Designing a minibinder against a bacterial OmpA-like domain-containing protein

Target sequence: MKKILRGMVLGVLAIFSMAFKPVHFSSDSFVLEENQTEILNENIVWLKDNPGSVIILEGHCDEWGKDSYNMELGDRRAREIKAYLIEKGINPERIIMVVSFGEKMPLDQRHNTQAWAVNRRVEFVLR

Starting binder: MSEKEREFIRQNYYRIEAILFAMKNYMDKELAEELKKEIKEEIKNPNKEDAIKFLEKLIKIEEFDKNEYGKEAKKIIIEFLEKVKKQ

Folding the sequences together gives this model.
Amino acid sequence: MKKILRGMVLGVLAIFSMAFKPVHFSSDSFVLEENQTEILNENIVWLKDNPGSVIILEGHCDEWGKDSYNMELGDRRAREIKAYLIEKGINPERIIMVVSFGEKMPLDQRHNTQAWAVNRRVEFVLR
Amino acid sequence: MSEKEREFIRQNYYRIEAILFAMKNYMDKELAEELKKEIKEEIKNPNKEDAIKFLEKLIKIEEFDKNEYGKEAKKIIIEFLEKVKKQ
């Protein structure tokens, strides 16, 4: 009974919006900026409060640059986040995969600076 | 098939491409390049039946069974297959 009721509530409320915030990056950079480490630390608290959980890290870029370059940049962004999580005490086994989409999966499809900033991100996907 | 349905299938192929990139150090290079070429052709005119056939072929590739990283990738590919079938 409790399991069924919890599953219905979580499914409706969308785990993504309650669990994790994306971590954003400046143009052509994989450097984790100070204001983003605060967001990342919130995600870490959630992971420590939910020790049975595992995640995928998904790297993303804006549309500027060659596809192959942005695949590598997205991968590097996600691996920088992975390294930070491990340094902060998250067991590496909790990160079951690191993937990159390059520029292929934009969150905002507009062609302006606001959209590009939104798209330069690493997402935490709960598994 | 609607454009919304075609975009869903196309995004599924992008997710497979992301997995192949993640597997680049665990998979034969010629196989990975062949799969990437097939994805590029499939994206041009996406459809459900071709996507199911591609995903069913993909999960049979023994490269995914060689280590724990590949096995996790295979689980994800199976989930994509189930989602495409339900659409």

All structures and binding effects here are computational predictions, not experimental measurements.

1. What do the binder substitutions E17M, A18E, Y69R and A73M do to the starting design? Result: Predicted binding is greatly reduced, and the start remains the incumbent. Originally, A18 rests against target F101, Y69 contacts target M97 and hydrogen-bonds to the V98 backbone, and E17 and A73 graze target M71 and M97, respectively. The variant cannot be placed reliably. New charges beside nonpolar groups may be costly, but no substitution is isolated.

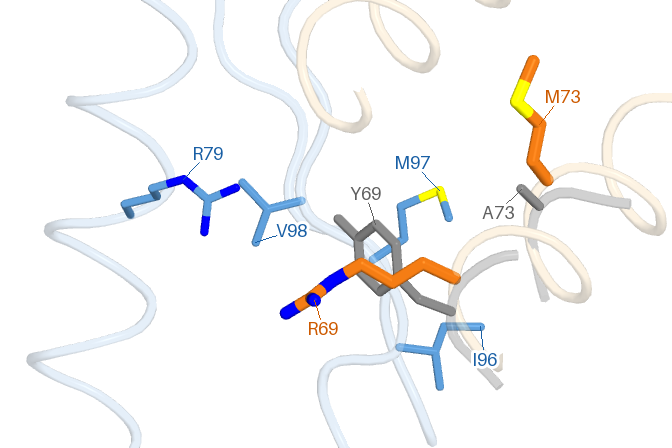
Y69R and A73M, overlaid on the earlier pose near target I96, M97 and V98, with old side chains gray, new ones orange and target residues blue. Only one of the repeated predictions is pictured each time, with dashes for its possible hydrogen bonds; the text follows the consensus of the predictions, so the two can differ.

2. How do Q11R, Y14W, R15H and F21L fare in the binder's first helix? Result: The variant ranks far lower. In the incumbent, Q11 meets target M105, Y14 meets K104 and M105, R15 touches F101 and pairs with E58, and F21 covers M71, E72 and D75. Changing them together leaves no dependable binding geometry.

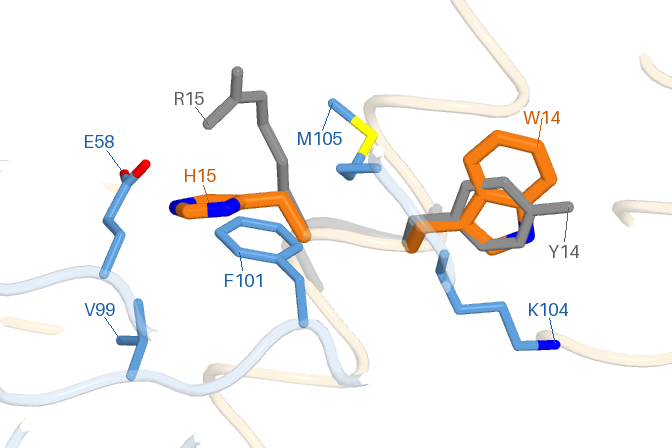
Y14W and R15H, overlaid on the earlier pose near target E58, F101, K104 and M105.

3. What about I76M and E79D in the fifth helix? Result: The pair is computed to be unfavorable. Binder I76 lies against target I56, and binder E79 forms a salt bridge with target R127. Aspartate keeps the charge but shortens the reach, while methionine is more flexible than isoleucine. Either could matter, though the new arrangement is uncertain.

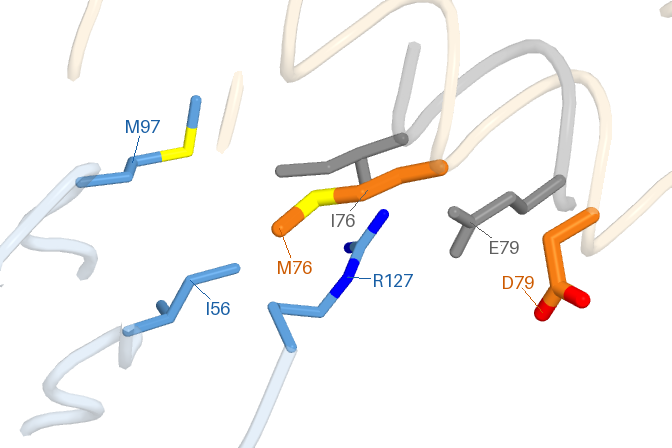
I76M and E79D with target I56, M97 and R127.

4. What follows from Q11F with A73S? Result: These substitutions are expected to reduce affinity sharply. Phenylalanine might seem to suit Q11's neighbor, target M105, and A73 only brushes target M97. Yet no convincing complex emerges, and the contacts do not explain why.

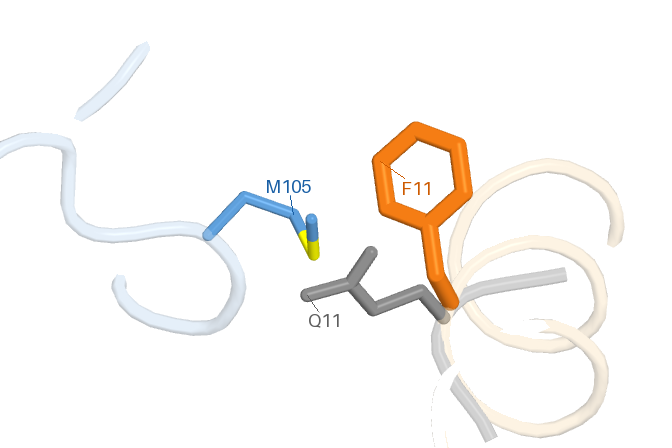
Q11F beside target M105.

5. How does the binder respond to Y14F, A18I, F21Y and Y69E? Result: It ranks far lower, with no settled placement. A hydroxyl is removed near target K104 and M105 and added near M71, E72 and D75. Bulk grows beside target F101, and a carboxylate replaces the ring on M97. Their separate costs are unknown.

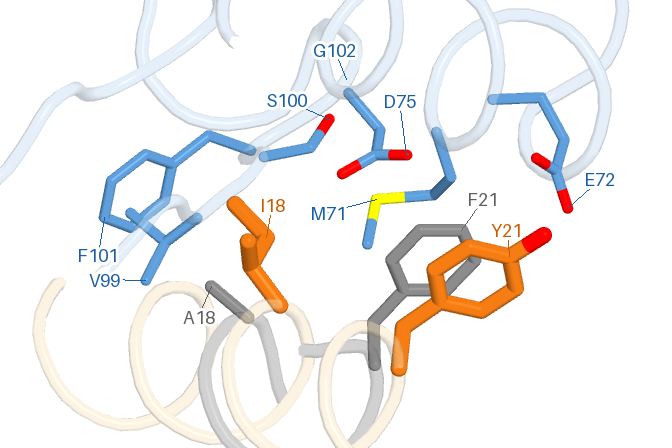
F21Y and A18I, overlaid on the earlier pose near target M71, E72, D75 and F101.

6. What happens with K24P, Y69D, A73T and E79L? Result: Predicted binding is heavily reduced, and the geometry is unresolved. The variant gives up the charges that pair binder K24 with target E72 and binder E79 with target R127, along with Y69's ring. Proline may also disturb the first helix.

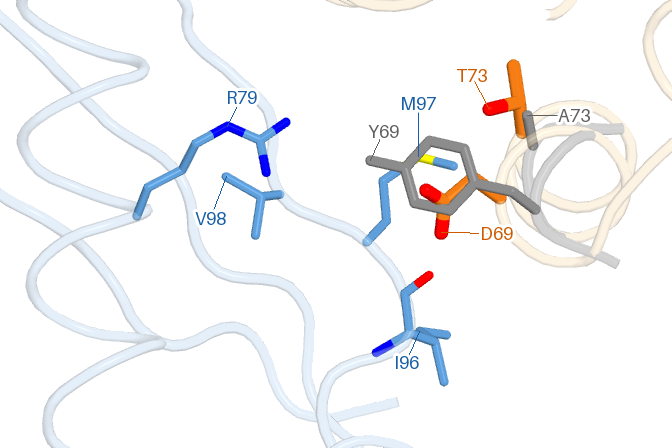
Y69D and A73T, overlaid on the earlier pose near target R79, I96, M97 and V98.

7. Where do A18V and E79R leave the design? Result: They are computed to be strongly unfavorable. Valine may crowd target F101 where alanine fits, and arginine would put a positive charge opposite target R127. Without a trustworthy model of the complex, both explanations are tentative.

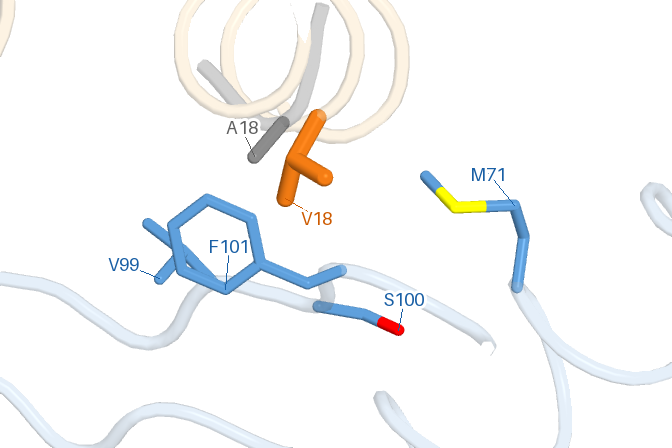
A18V, overlaid on the earlier pose near target V99, S100 and F101.

8. What is the effect of N12D and E72I on the binder? Result: Predicted binding is greatly improved, and this variant becomes the incumbent. Binder E72 lies against target I96, whereas I72 reaches both I96 and M97. A hydrocarbon plausibly suits this nonpolar patch better than a carboxylate. Position 12 makes no lasting contact either way, although N12D could contribute indirectly.

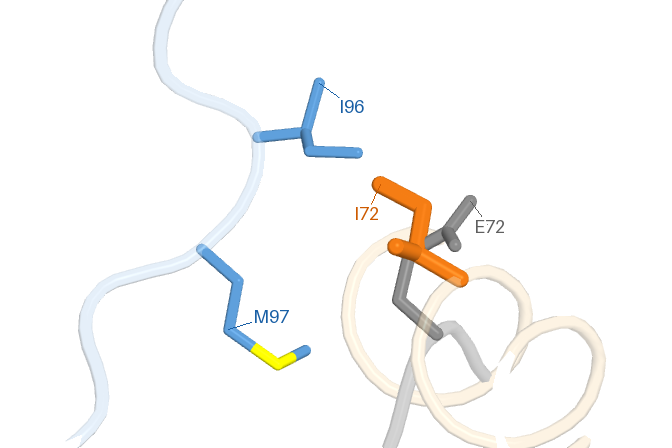
Binder E72I with target I96 and M97.

9. How do Y14L and E79K compare with the new incumbent? Result: The pair ranks far lower and finds no reliable position on the target. Leucine removes the ring lying against target K104 and M105. Lysine, like arginine in round 7, reverses the charge facing target R127, so repulsion is a possible shared cause.

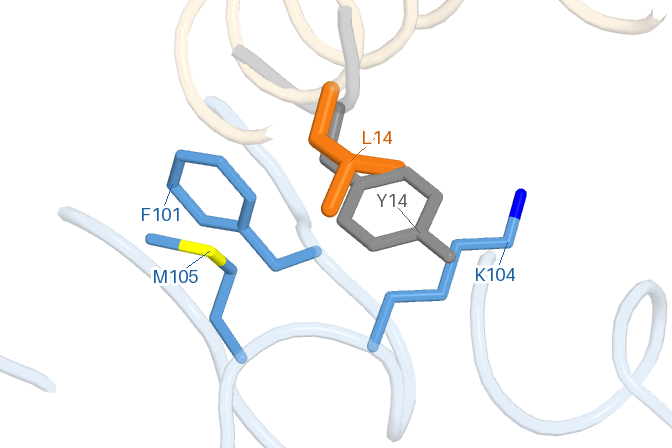
Y14L near target F101, K104 and M105.

10. What does R15M do alone? Result: It is expected to reduce affinity substantially. Methionine touches target F101 just as arginine does, but the binder shifts position. Nonpolar contact alone therefore seems insufficient, and arginine's charged tip may help orient the helix.

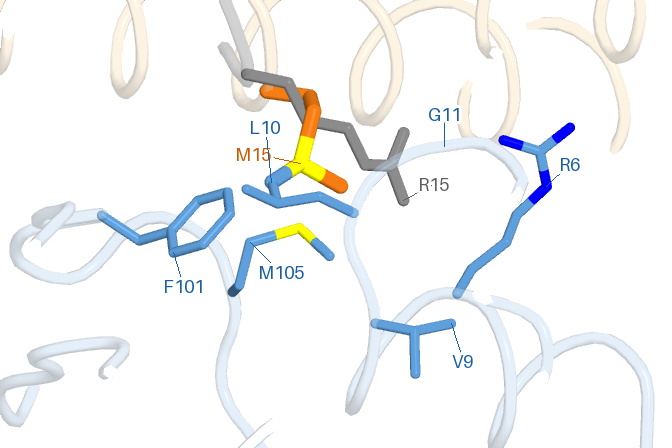
R15M with target R6, V9, L10, G11, F101 and M105.

11. And Y69E by itself? Result: Predicted binding is reduced. Tyrosine leans on target M97 and hydrogen-bonds to the V98 backbone, while glutamate only skims M97 and loses that bond. The site appears to prefer a broad, uncharged side chain, consistent with the charged replacements in rounds 1, 5 and 6.

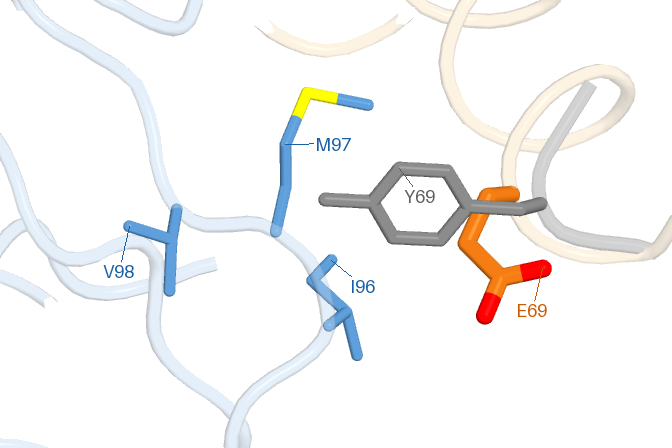
Y69E with target I96, M97 and V98.

12. What comes of Y14A with R15K? Result: This combination ranks lower. Binder A14 still touches target K104 and M105, and K15 still touches F101. The partners are unchanged, so the loss may reflect alanine's smaller surface, lysine's different charged tip, or both.

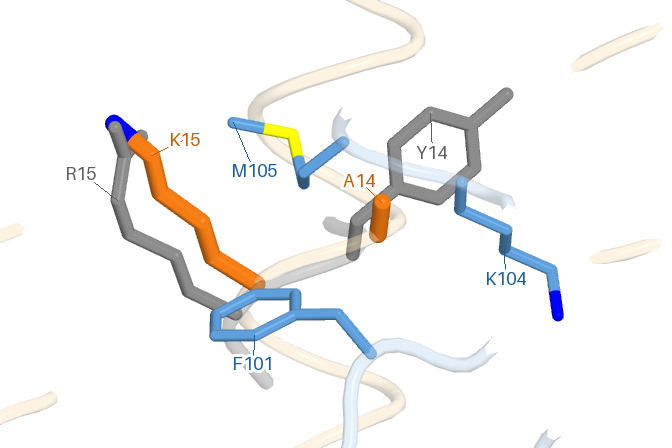
Y14A and R15K with target F101, K104 and M105.

13. How does E30N, in the second helix, affect the design? Result: It is computed to be favorable and joins the incumbent. Neither side chain at position 30 holds a contact with the target. Elsewhere, binder R15 gains a contact with target V12, but the link is unclear and any benefit is presumably indirect.

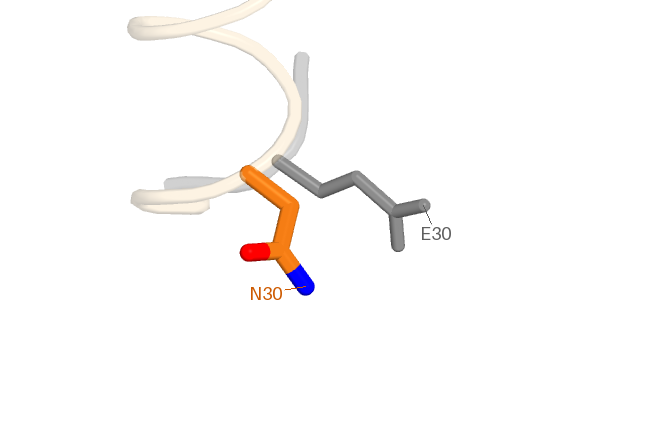
E30N, with no target residue close enough to be drawn.

14. What happens when E17D, K24D, K36R and E79Q arrive together? Result: Predicted binding is sharply reduced. Binder E17, though near the like charge of target D67, now pairs with target K104, while the shorter D17 merely grazes M71. Binder D24 loses the salt bridge to target E72, and Q79 keeps only a faint touch on R127. Binder R36 brushes target M71, Y14 gains F101, and R15 loses V12. The broken salt bridges probably outweigh the gains.

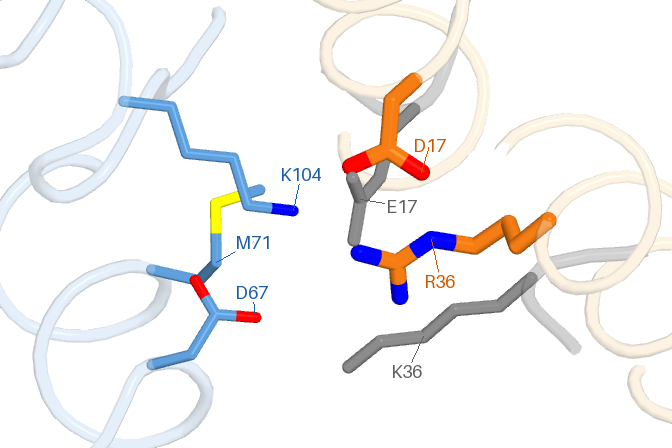
E17D and K36R with target D67, M71 and K104.

15. What do E7K, A22S, A51L and N67T bring? Result: Together they are expected to enhance affinity, and all are carried forward. Binder K7 newly skims target Q109, S22 keeps alanine's contact with V99, and positions 51 and 67 have no stable target partner. Binder I76 gains target M97 as I72 loses it, and Y69's hydrogen bond to V98 disappears. That bond therefore seems dispensable, but these mixed changes do not explain the gain.

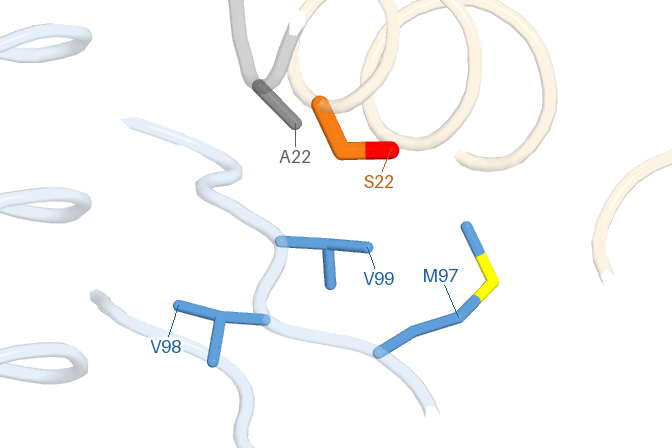
A22S with target M97, V98 and V99.

16. What does F21L do on its own? Result: The substitution is computed to be highly unfavorable. Phenylalanine spans M71, E72 and D75 on a target helix, whereas leucine reaches only M71. The ring's breadth probably matters, and its loss may also contribute to round 2.

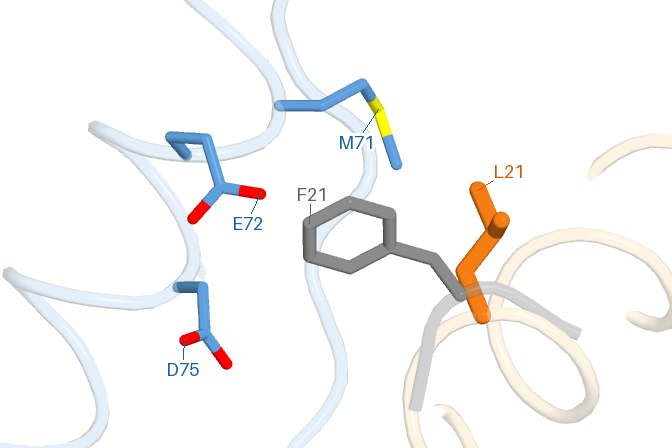
F21L with target M71, E72 and D75.

17. How does S22W fare? Result: The variant ranks far lower. Serine sits against target V99, while tryptophan meets M97 and V98 instead, and binder Y69 loses its contact with M97. The large indole apparently competes with the tyrosine for space, a problem that alanine and serine avoid.

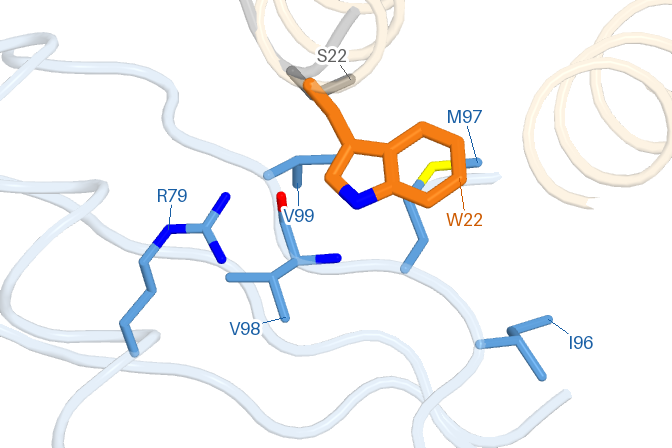
S22W with target R79, I96, M97, V98 and V99.

The best design is the incumbent from round 15, carrying E7K, N12D, A22S, E30N, A51L, N67T and E72I. It ranks far higher than the start, and its interface is predicted with confidence.

Final binder: MSEKERKFIRQDYYRIEAILFSMKNYMDKNLAEELKKEIKEEIKNPNKEDLIKFLEKLIKIEEFDKTEYGKIAKKIIIEFLEKVKKQ

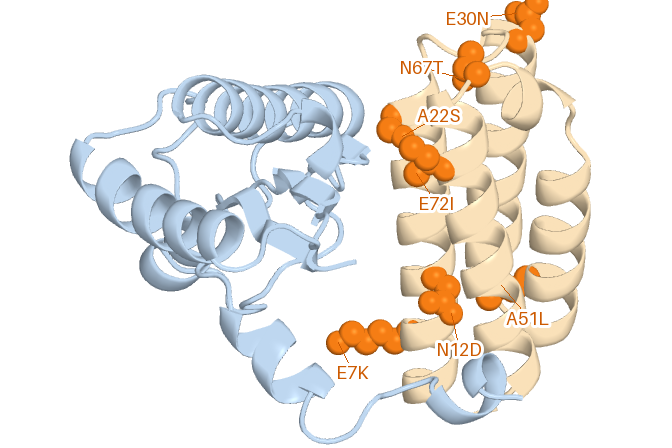
The final complex, with the target pale blue, the binder pale orange and side chains that differ from the start as orange spheres.

What does this target want? In the binder's first helix, the predictions favor a broad ring at F21 across target M71, E72 and D75, and arginine at 15 against target F101. Small side chains seem to suit binder 18 and 22 beside target V99, with firmer evidence at 22. Binder Q11 and Y14 cover target M105, Y14 also meeting K104, although neither is tested alone.

For target I96 and M97, the predictions favor uncharged, largely nonpolar partners: binder I72 on the former, and I19, Y69 and I76 on the latter. They also favor keeping complementary charges, with binder E17 facing target K104, binder K24 facing target E72 and D75, and binder E79 facing target R127, though this evidence comes from combined substitutions. The changes to avoid are shrinking binder F21, swapping R15 for methionine, charging position 69, crowding position 22, and shortening, neutralizing or reversing the salt-bridging side chains.